The target is an Acinetobacter protein containing a lysozyme inhibitor LprI-like N-terminal domain, shown here possibly only in part: MKILIALILTTIPFATYAMCENERSNGTTISINECYKKEAQKSDKKIMQVYTNYKNTLNTTEQKNLLEVQRSWISYKMKQCNFEVASYGTIAGQLHAQCMINMNNRRINELKYMQDCGLESSSNFCMNYRPA

The starting design is an 86-residue minibinder: NLSKDEMVDIIADAIQKAFKKNGGVDEDFLELVIQEVTKRAKDNGLPDDSVDDLKIIVFFLNSGLQNPDDLNDKTKLKKKVKAFLD

A model of the two together, with the target as the first chain:
């Protein structure tokens, strides 16, 4: 006595969970919307960290130019996500938050790529050959 | 250098002023917030680098500023800005 049985392990990591899955399964519309708001705010903090890390590798002129690029990109993000959800009713807020987070994730990858180009080479042609 | 509480106050006051002036949270709202932050920072004698830091924070707060109900109560707004900076 005793066994150690494997309680096992069927699980594996591959599970890709949608955002706010517990609230979507068990919550109210209010609790779902609050979860999506929190996730969007976490995402905004993440992209700000990534942006700031890249900005800090740049000279003063480059920093001002990057700020204007990022400002224009944020305006585009807002317009794109508003467009995508314009025809939706009750779940438009959740879909909007998802759109904003997805666009942030793509921009985070772009910002990290640009920073890596600068750290590895003095040539800006690295950015011209970035993967799509 | 700005303290976190000073940044929160400048940003929250600028957001609320811009919201009253714009009447909504459309694409012009963010530009009005930037104008108000810049004005308040310069009126307090802050150097250009500090002004730029405040602008960056406002740009990234943007998803948190899409619900007008969150913008009508300055105490709630200050909490939201502070939580973003923590």
């Amino acid at each position: 006595m005793k066994i150690l049985i494997a309680l096992i392990l069927t699980t594996i990591p591959f599970a890709t969970y949608a955002m706010c899955e517990n609230e979507r399964s068990n919550g109210t519309t209010i609790s779902i919307n609050e979860c999506y708001k929190k996730e969007a705010q976490k995402s905004d903090k993440k992209i700000m960290q990534v942006y700031t890390n890249y900005k800090n590798t740049l000279n003063t002129t480059e920093q001002k130019n990057l700020l204007e690029v990022q400002r224009s990109w944020i305006s585009y993000k807002m317009k794109q996500c508003n467009f995508e959800v314009a025809s939706y009713g009750t779940i438009a807020g959740q879909l909007h938050a998802q759109c904003m987070i997805n666009m942030n994730n793509r921009r985070i990858n772009e910002l990290k790529y640009m920073q890596d180009c600068g750290l590895e080479s003095s040539s800006n042609f690295c950015m011209n050959y970035r993967p799509a | 250098n700005l303290s976190k509480d000073e940044m929160v106050d400048i940003i929250a006051d600028a957001i609320q002023k811009a919201f009253k002036k714009n009447g909504g949270v459309d694409e012009d709202f963010l530009e009005l917030v930037i104008q108000e932050v810049t004005k308040r920072a310069k009126d307090n004698g802050l150097p250009d680098d500090s002004v730029d830091d405040l602008k960056i924070i406002v740009f990234f707060l943007n998803s948190g500023l899409q619900n007008p109900d969150d913008l009508n109560d300055k105490t709630k707004l200050k909490k939201k800005v502070k939580a973003f900076l923590d």

The site lies across target helices, where the nonpolar and aromatic side chains of I47, M48, Y51, L67 and I74 sit among charged ones such as D44, K45 and R71. The binder lays helix 3 over this patch, with helices 2 and 5 touching the flanks. All structures and binding outcomes here are computed predictions, and none has been measured.

Each variant is built on, and compared with, the current lead, meaning the best design so far. Residues belong to the binder unless marked as the target's.

## Variant 1: E31K

E31, on helix 2, forms a salt bridge with target R71, and E31K reverses its charge. Predicted affinity is about unchanged, so the starting design stays. The variant's placement on the target is uncertain, however, so its contacts cannot explain why the reversal is tolerated.

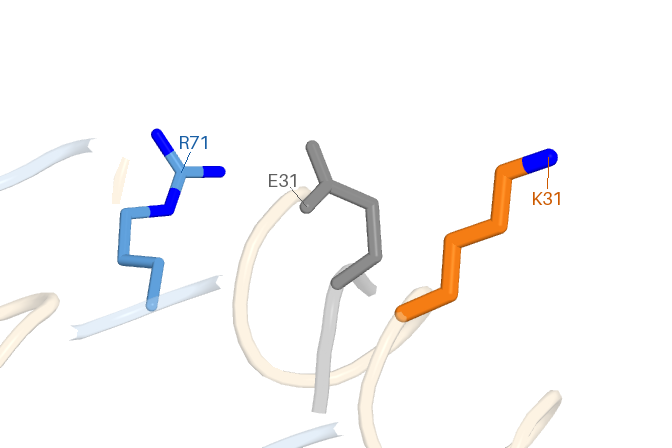
E31K beside target R71, with the old side chain in gray, the new one in orange and the target in blue. Here and below, any dashes link polar atoms that lie close in one sampled model; only those that persist from model to model count as bonds in the text.

## Variant 2: D26Y and S63E

D26Y changes a loop residue with no stable target contact. S63E replaces a helix 3 serine that touches target A40 and hydrogen-bonds to target D44. The pair underperforms in silico and yields no reliable binding mode. Glutamate might repel target D44, though neither mutation is tested alone.

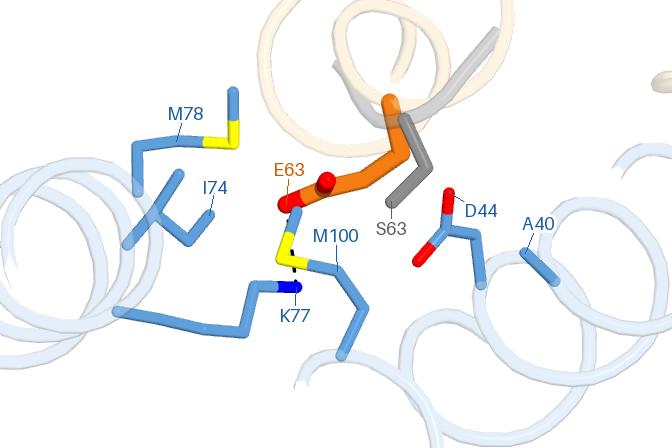
S63E with target A40, D44, K77 and M78.

## Variant 3: N62Q

N62, on helix 3, only grazes target D44, I74, M78 and M100. N62Q lengthens it by one carbon. The change is computed to be neutral and is not kept. Glutamine does reach target I74, but its polar tip probably gains little from a nonpolar neighbor.

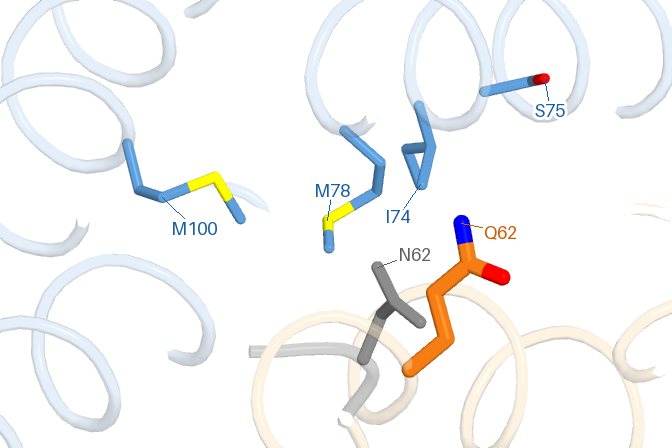
N62Q with target I74, S75, M78 and M100.

## Variant 4: S63R and A83K

S63R puts arginine in place of the serine bonded to target D44. A83K alters a helix 5 alanine that has a backbone hydrogen bond with target K45. Predicted affinity is lower, and the complex is poorly defined. Arginine may be too large here, or lysine may repel target K45.

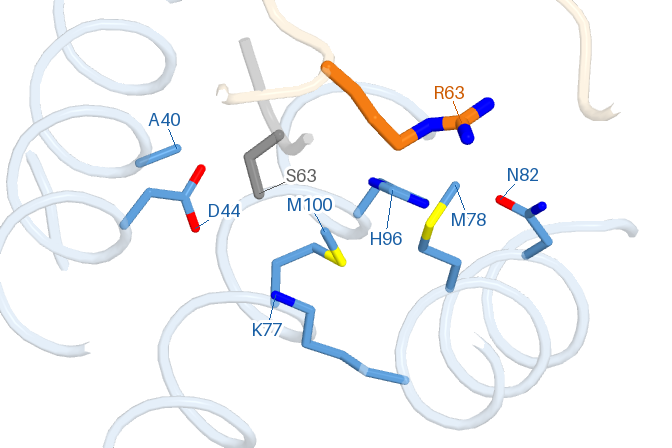
S63R among target A40, D44, K77, M78 and H96.

## Variant 5: D52Y and F60K

Both mutations fall on helix 3. D52 pairs with target K64, while F60 nestles among target I47, M48, Y51 and Q70. Together, D52Y and F60K are computed to be unfavorable, with no dependable placement. Putting a charge in a largely nonpolar pocket is the likelier problem, although losing the salt bridge could contribute.

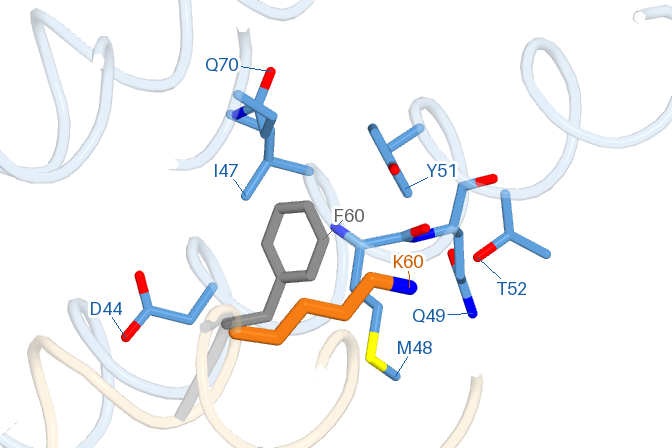
F60K laid onto the earlier design's pose, near target I47, M48, Y51 and Q70.

## Variant 6: N62Y

N62Y puts an aromatic ring where asparagine merely brushes the surface around target I74 and M78. Predicted affinity is much higher, and this variant becomes the current lead.

Y62 rests against both of those target residues. Elsewhere, I56 gains contact with target M48 and Q66 with target M78, while S63 loses its backbone hydrogen bond to target D44. The broad ring likely buries nonpolar surface that asparagine and glutamine leave exposed.

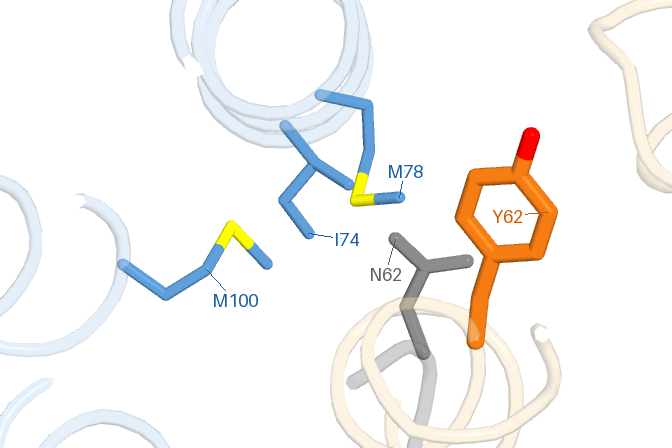
N62Y with target I74, M78 and M100.

## Variant 7: Y62K and Q66A

Y62K exchanges the ring on target I74 and M78 for lysine, and Q66A shortens a loop residue that also touches target M78. The modelled interface deteriorates sharply, and the binder finds no clear position. Both mutations plausibly uncover the same nonpolar patch, but their shares cannot be separated.

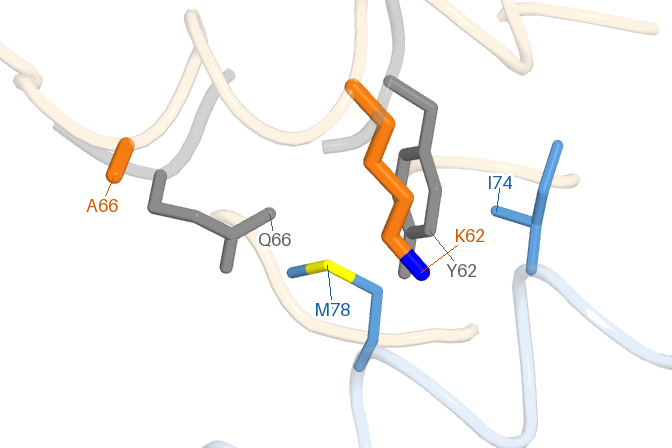
Y62K and Q66A with target I74 and M78.

## Variant 8: D52E, F59L and Q66Y

D52E lengthens the acid paired with target K64. F59L trims a helix 3 residue lying against target L67 and R71, and Q66Y replaces the glutamine on target M78. This variant strongly outperforms the current lead in silico, and all three mutations carry forward.

L59 now meets target R71 and I74, Y66 lies against target H96, and E52 has no consistent partner. S63 picks up target M78, while I56 lets go of target M48. Leucine may fit its space better, and tyrosine may add useful ring-to-ring contact, but this result alone cannot divide the credit.

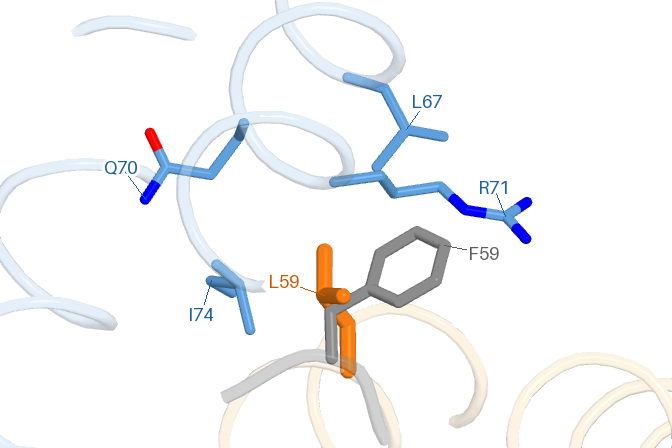
F59L with target L67, Q70, R71 and I74.

## Variant 9: F60Y

F60Y adds a hydroxyl to the ring surrounded by target I47, M48, Y51, Q70 and I74. The mutation is computed to be unfavorable. Y60 keeps most of that packing and hydrogen-bonds to target Q70, but S63 loses its contacts with target K77 and M78. The new bond may not repay the cost of burying a polar group and nudging helix 3.

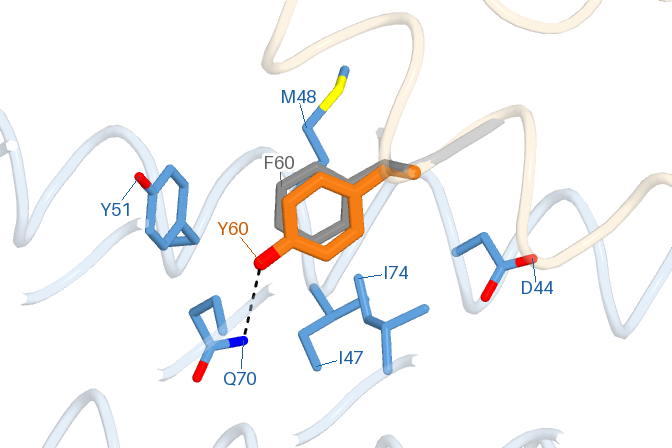
F60Y among target I47, M48, Y51, Q70 and I74.

## Variant 10: E27L and S63Y

E27L removes a helix 2 glutamate that touches and hydrogen-bonds to target S75. S63Y enlarges the serine, which now bonds to target D44 and K77 and touches target M78. Predicted affinity is far lower.

L27 contacts target S75 and M78, and Y63 reaches target A40, A97 and M100. The old hydrogen bonds are gone, and K80 and F84 both part from target Q41. One reading is that the added bulk displaces helix 5.

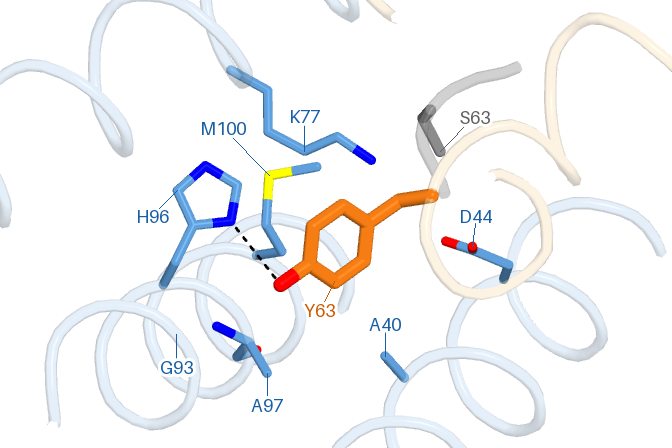
S63Y with target A40, D44, K77, A97 and M100.

## Variant 11: L59F

L59F restores the original phenylalanine where leucine touches target R71 and I74. The reversion underperforms in silico. F59 contacts target L67 instead, S63 loses its bond to target D44, and N67 gains contact with target K37. This single mutation shows that leucine is preferred in this background, probably because its smaller, branched shape fits against target I74.

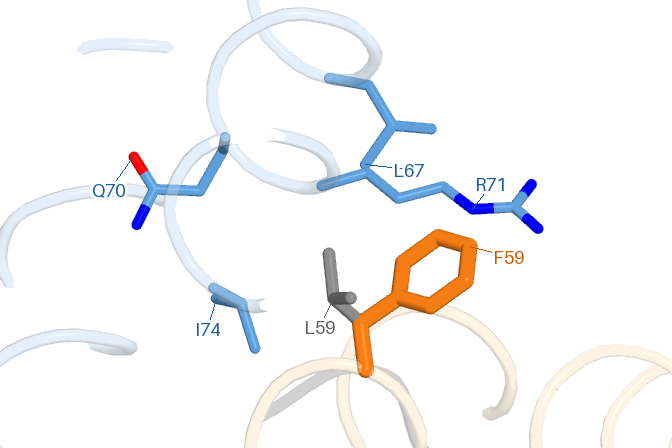
L59F with target L67, Q70, R71 and I74.

## Variant 12: E27Y, Y62M and F84V

E27Y replaces the partner of target S75, and Y62M the ring on target I74 and M78. F84V shrinks a helix 5 residue spanning target Q41, D44, K45 and M48. The combination is computed to be strongly unfavorable, leaving no trustworthy contacts to inspect. Valine is probably too short to do F84's job, though any of the three could be responsible.

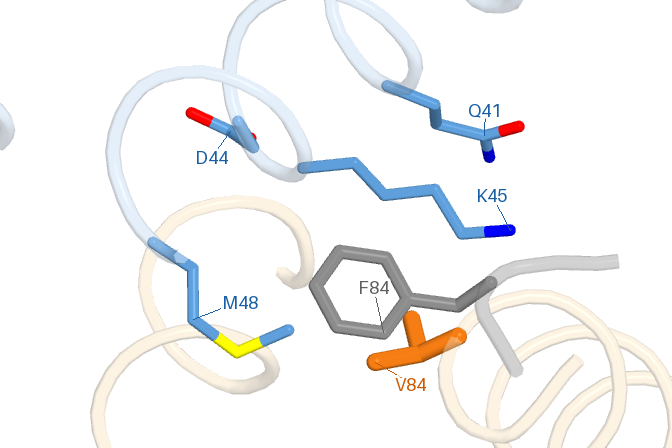
F84V with target Q41, D44, K45 and M48.

## Variant 13: F60L and F84Y

F60L reduces the side chain in the pocket around target I47, M48 and Y51. F84Y adds a hydroxyl to the ring beside target D44, K45 and M48. Predicted affinity falls steeply, and no convincing arrangement emerges. Leucine may underfill the pocket, or the hydroxyl may be hard to accommodate.

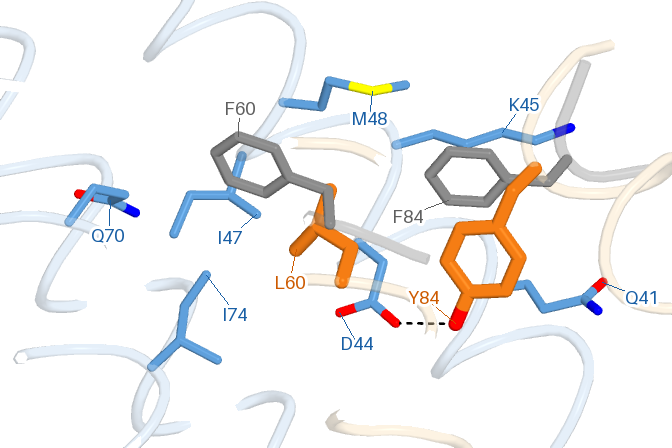
F60L and F84Y with target Q41, D44, K45, I47 and M48.

## Variant 14: D43E and D70E

D43E and D70E each extend an acid by one carbon. D43, on helix 2, has no lasting target contact, while D70, on helix 4, just skims target K37. The modelled interface improves, making this variant the current lead.

E70 forms a salt bridge with target K37, and E43 remains without a target partner. L30 gains contact with target R71 and I56 regains target M48, although S63 gives up its bond to target D44. The longer reach of E70 is the likeliest explanation, but it is not tested alone.

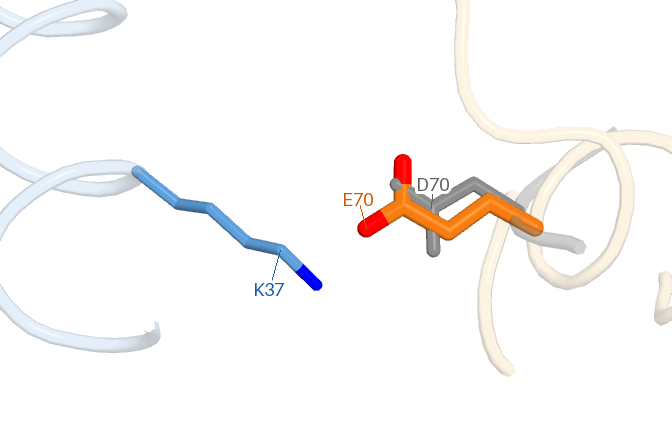
D70E beside target K37.

## Variant 15: E27P, G64S and L71I

E27P changes the residue resting on target S75. G64S adds a side chain to a helix 3 glycine in faint contact with target D44, and L71I reshapes a helix 4 residue with no regular target contact. The trio underperforms in silico.

P27 touches target S75 and K79, S64 and I71 add no contacts, and L59 gains target Q70. L30 loses target R71, S63 loses target M78, and E70 comes close to target E34. The lost packing and like-charge repulsion could explain the decline.

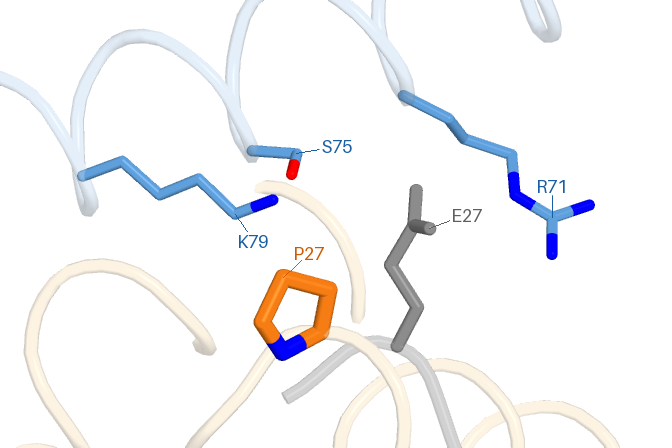
E27P with target R71, S75 and K79.

## Variant 16: E27P, V33G and Y62G

E27P again replaces the glutamate on target S75. V33G strips a helix 2 side chain with no stable target contact, and Y62G removes the ring on target I74 and M78. Predicted affinity holds about level, and the current lead stays.

G62 makes no steady contact, but P27 touches target S75, M78 and K79. L30 moves from target R71 to target M78, I34 takes up target R71, and S63 loses target K77 and M78. Helix 2 appears to compensate for the missing tyrosine by covering part of the same patch.

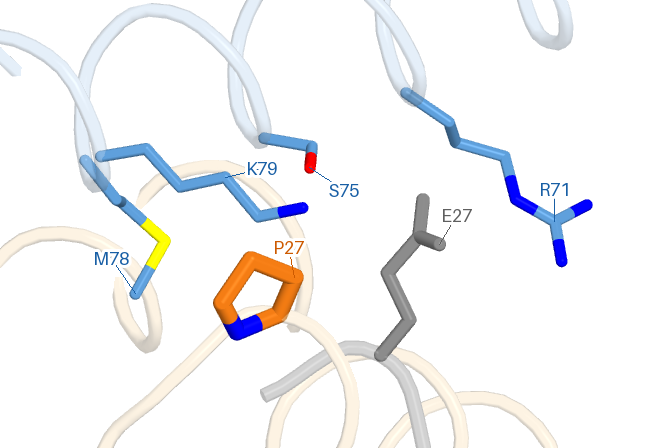
E27P with target R71, S75, M78 and K79.

## The final design

The best design is variant 14, which carries D43E, D52E, F59L, N62Y, Q66Y and D70E. Its interface is confidently modelled, and it far outperforms the starting design in silico.

Final sequence: NLSKDEMVDIIADAIQKAFKKNGGVDEDFLELVIQEVTKRAKENGLPDDSVEDLKIIVLFLYSGLYNPDELNDKTKLKKKVKAFLD

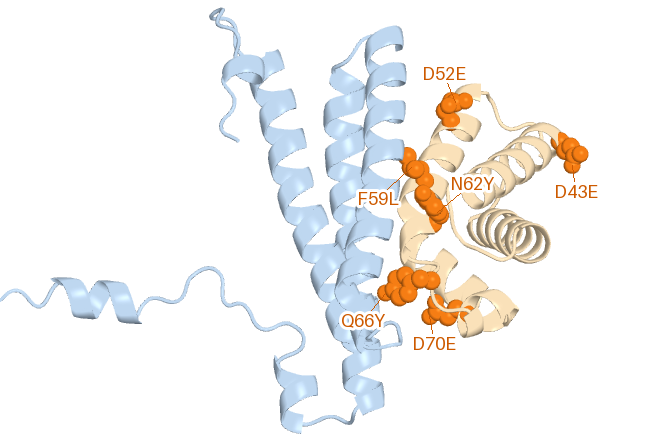
The final complex, with the target in pale blue, the binder in pale orange and the side chains that differ from the start as orange spheres.

## What this target wants from a binder

The predictions favor a nonpolar face on helix 3. I56 lies against target M48, Y51 and K55, leucine suits position 59 better than phenylalanine, and phenylalanine suits position 60 better than tyrosine. Tyrosine at 62, covering target I74 and M78, gives the clearest single gain, although helix 2 may be able to stand in for it.

Around that core, the favored design has F84 against target Q41, D44, K45 and M48, Y66 on target H96, and a small serine at 63 bonded to target K77. Glutamate at 70 reaches target K37, while the salt bridge from E31 to target R71 seems less important.

The predictions argue against added polarity at 60. More tentatively, since these mutations come in combinations, they also disfavor bulky or charged residues at 63, lysine at 62, a smaller residue at 60 and replacing F84.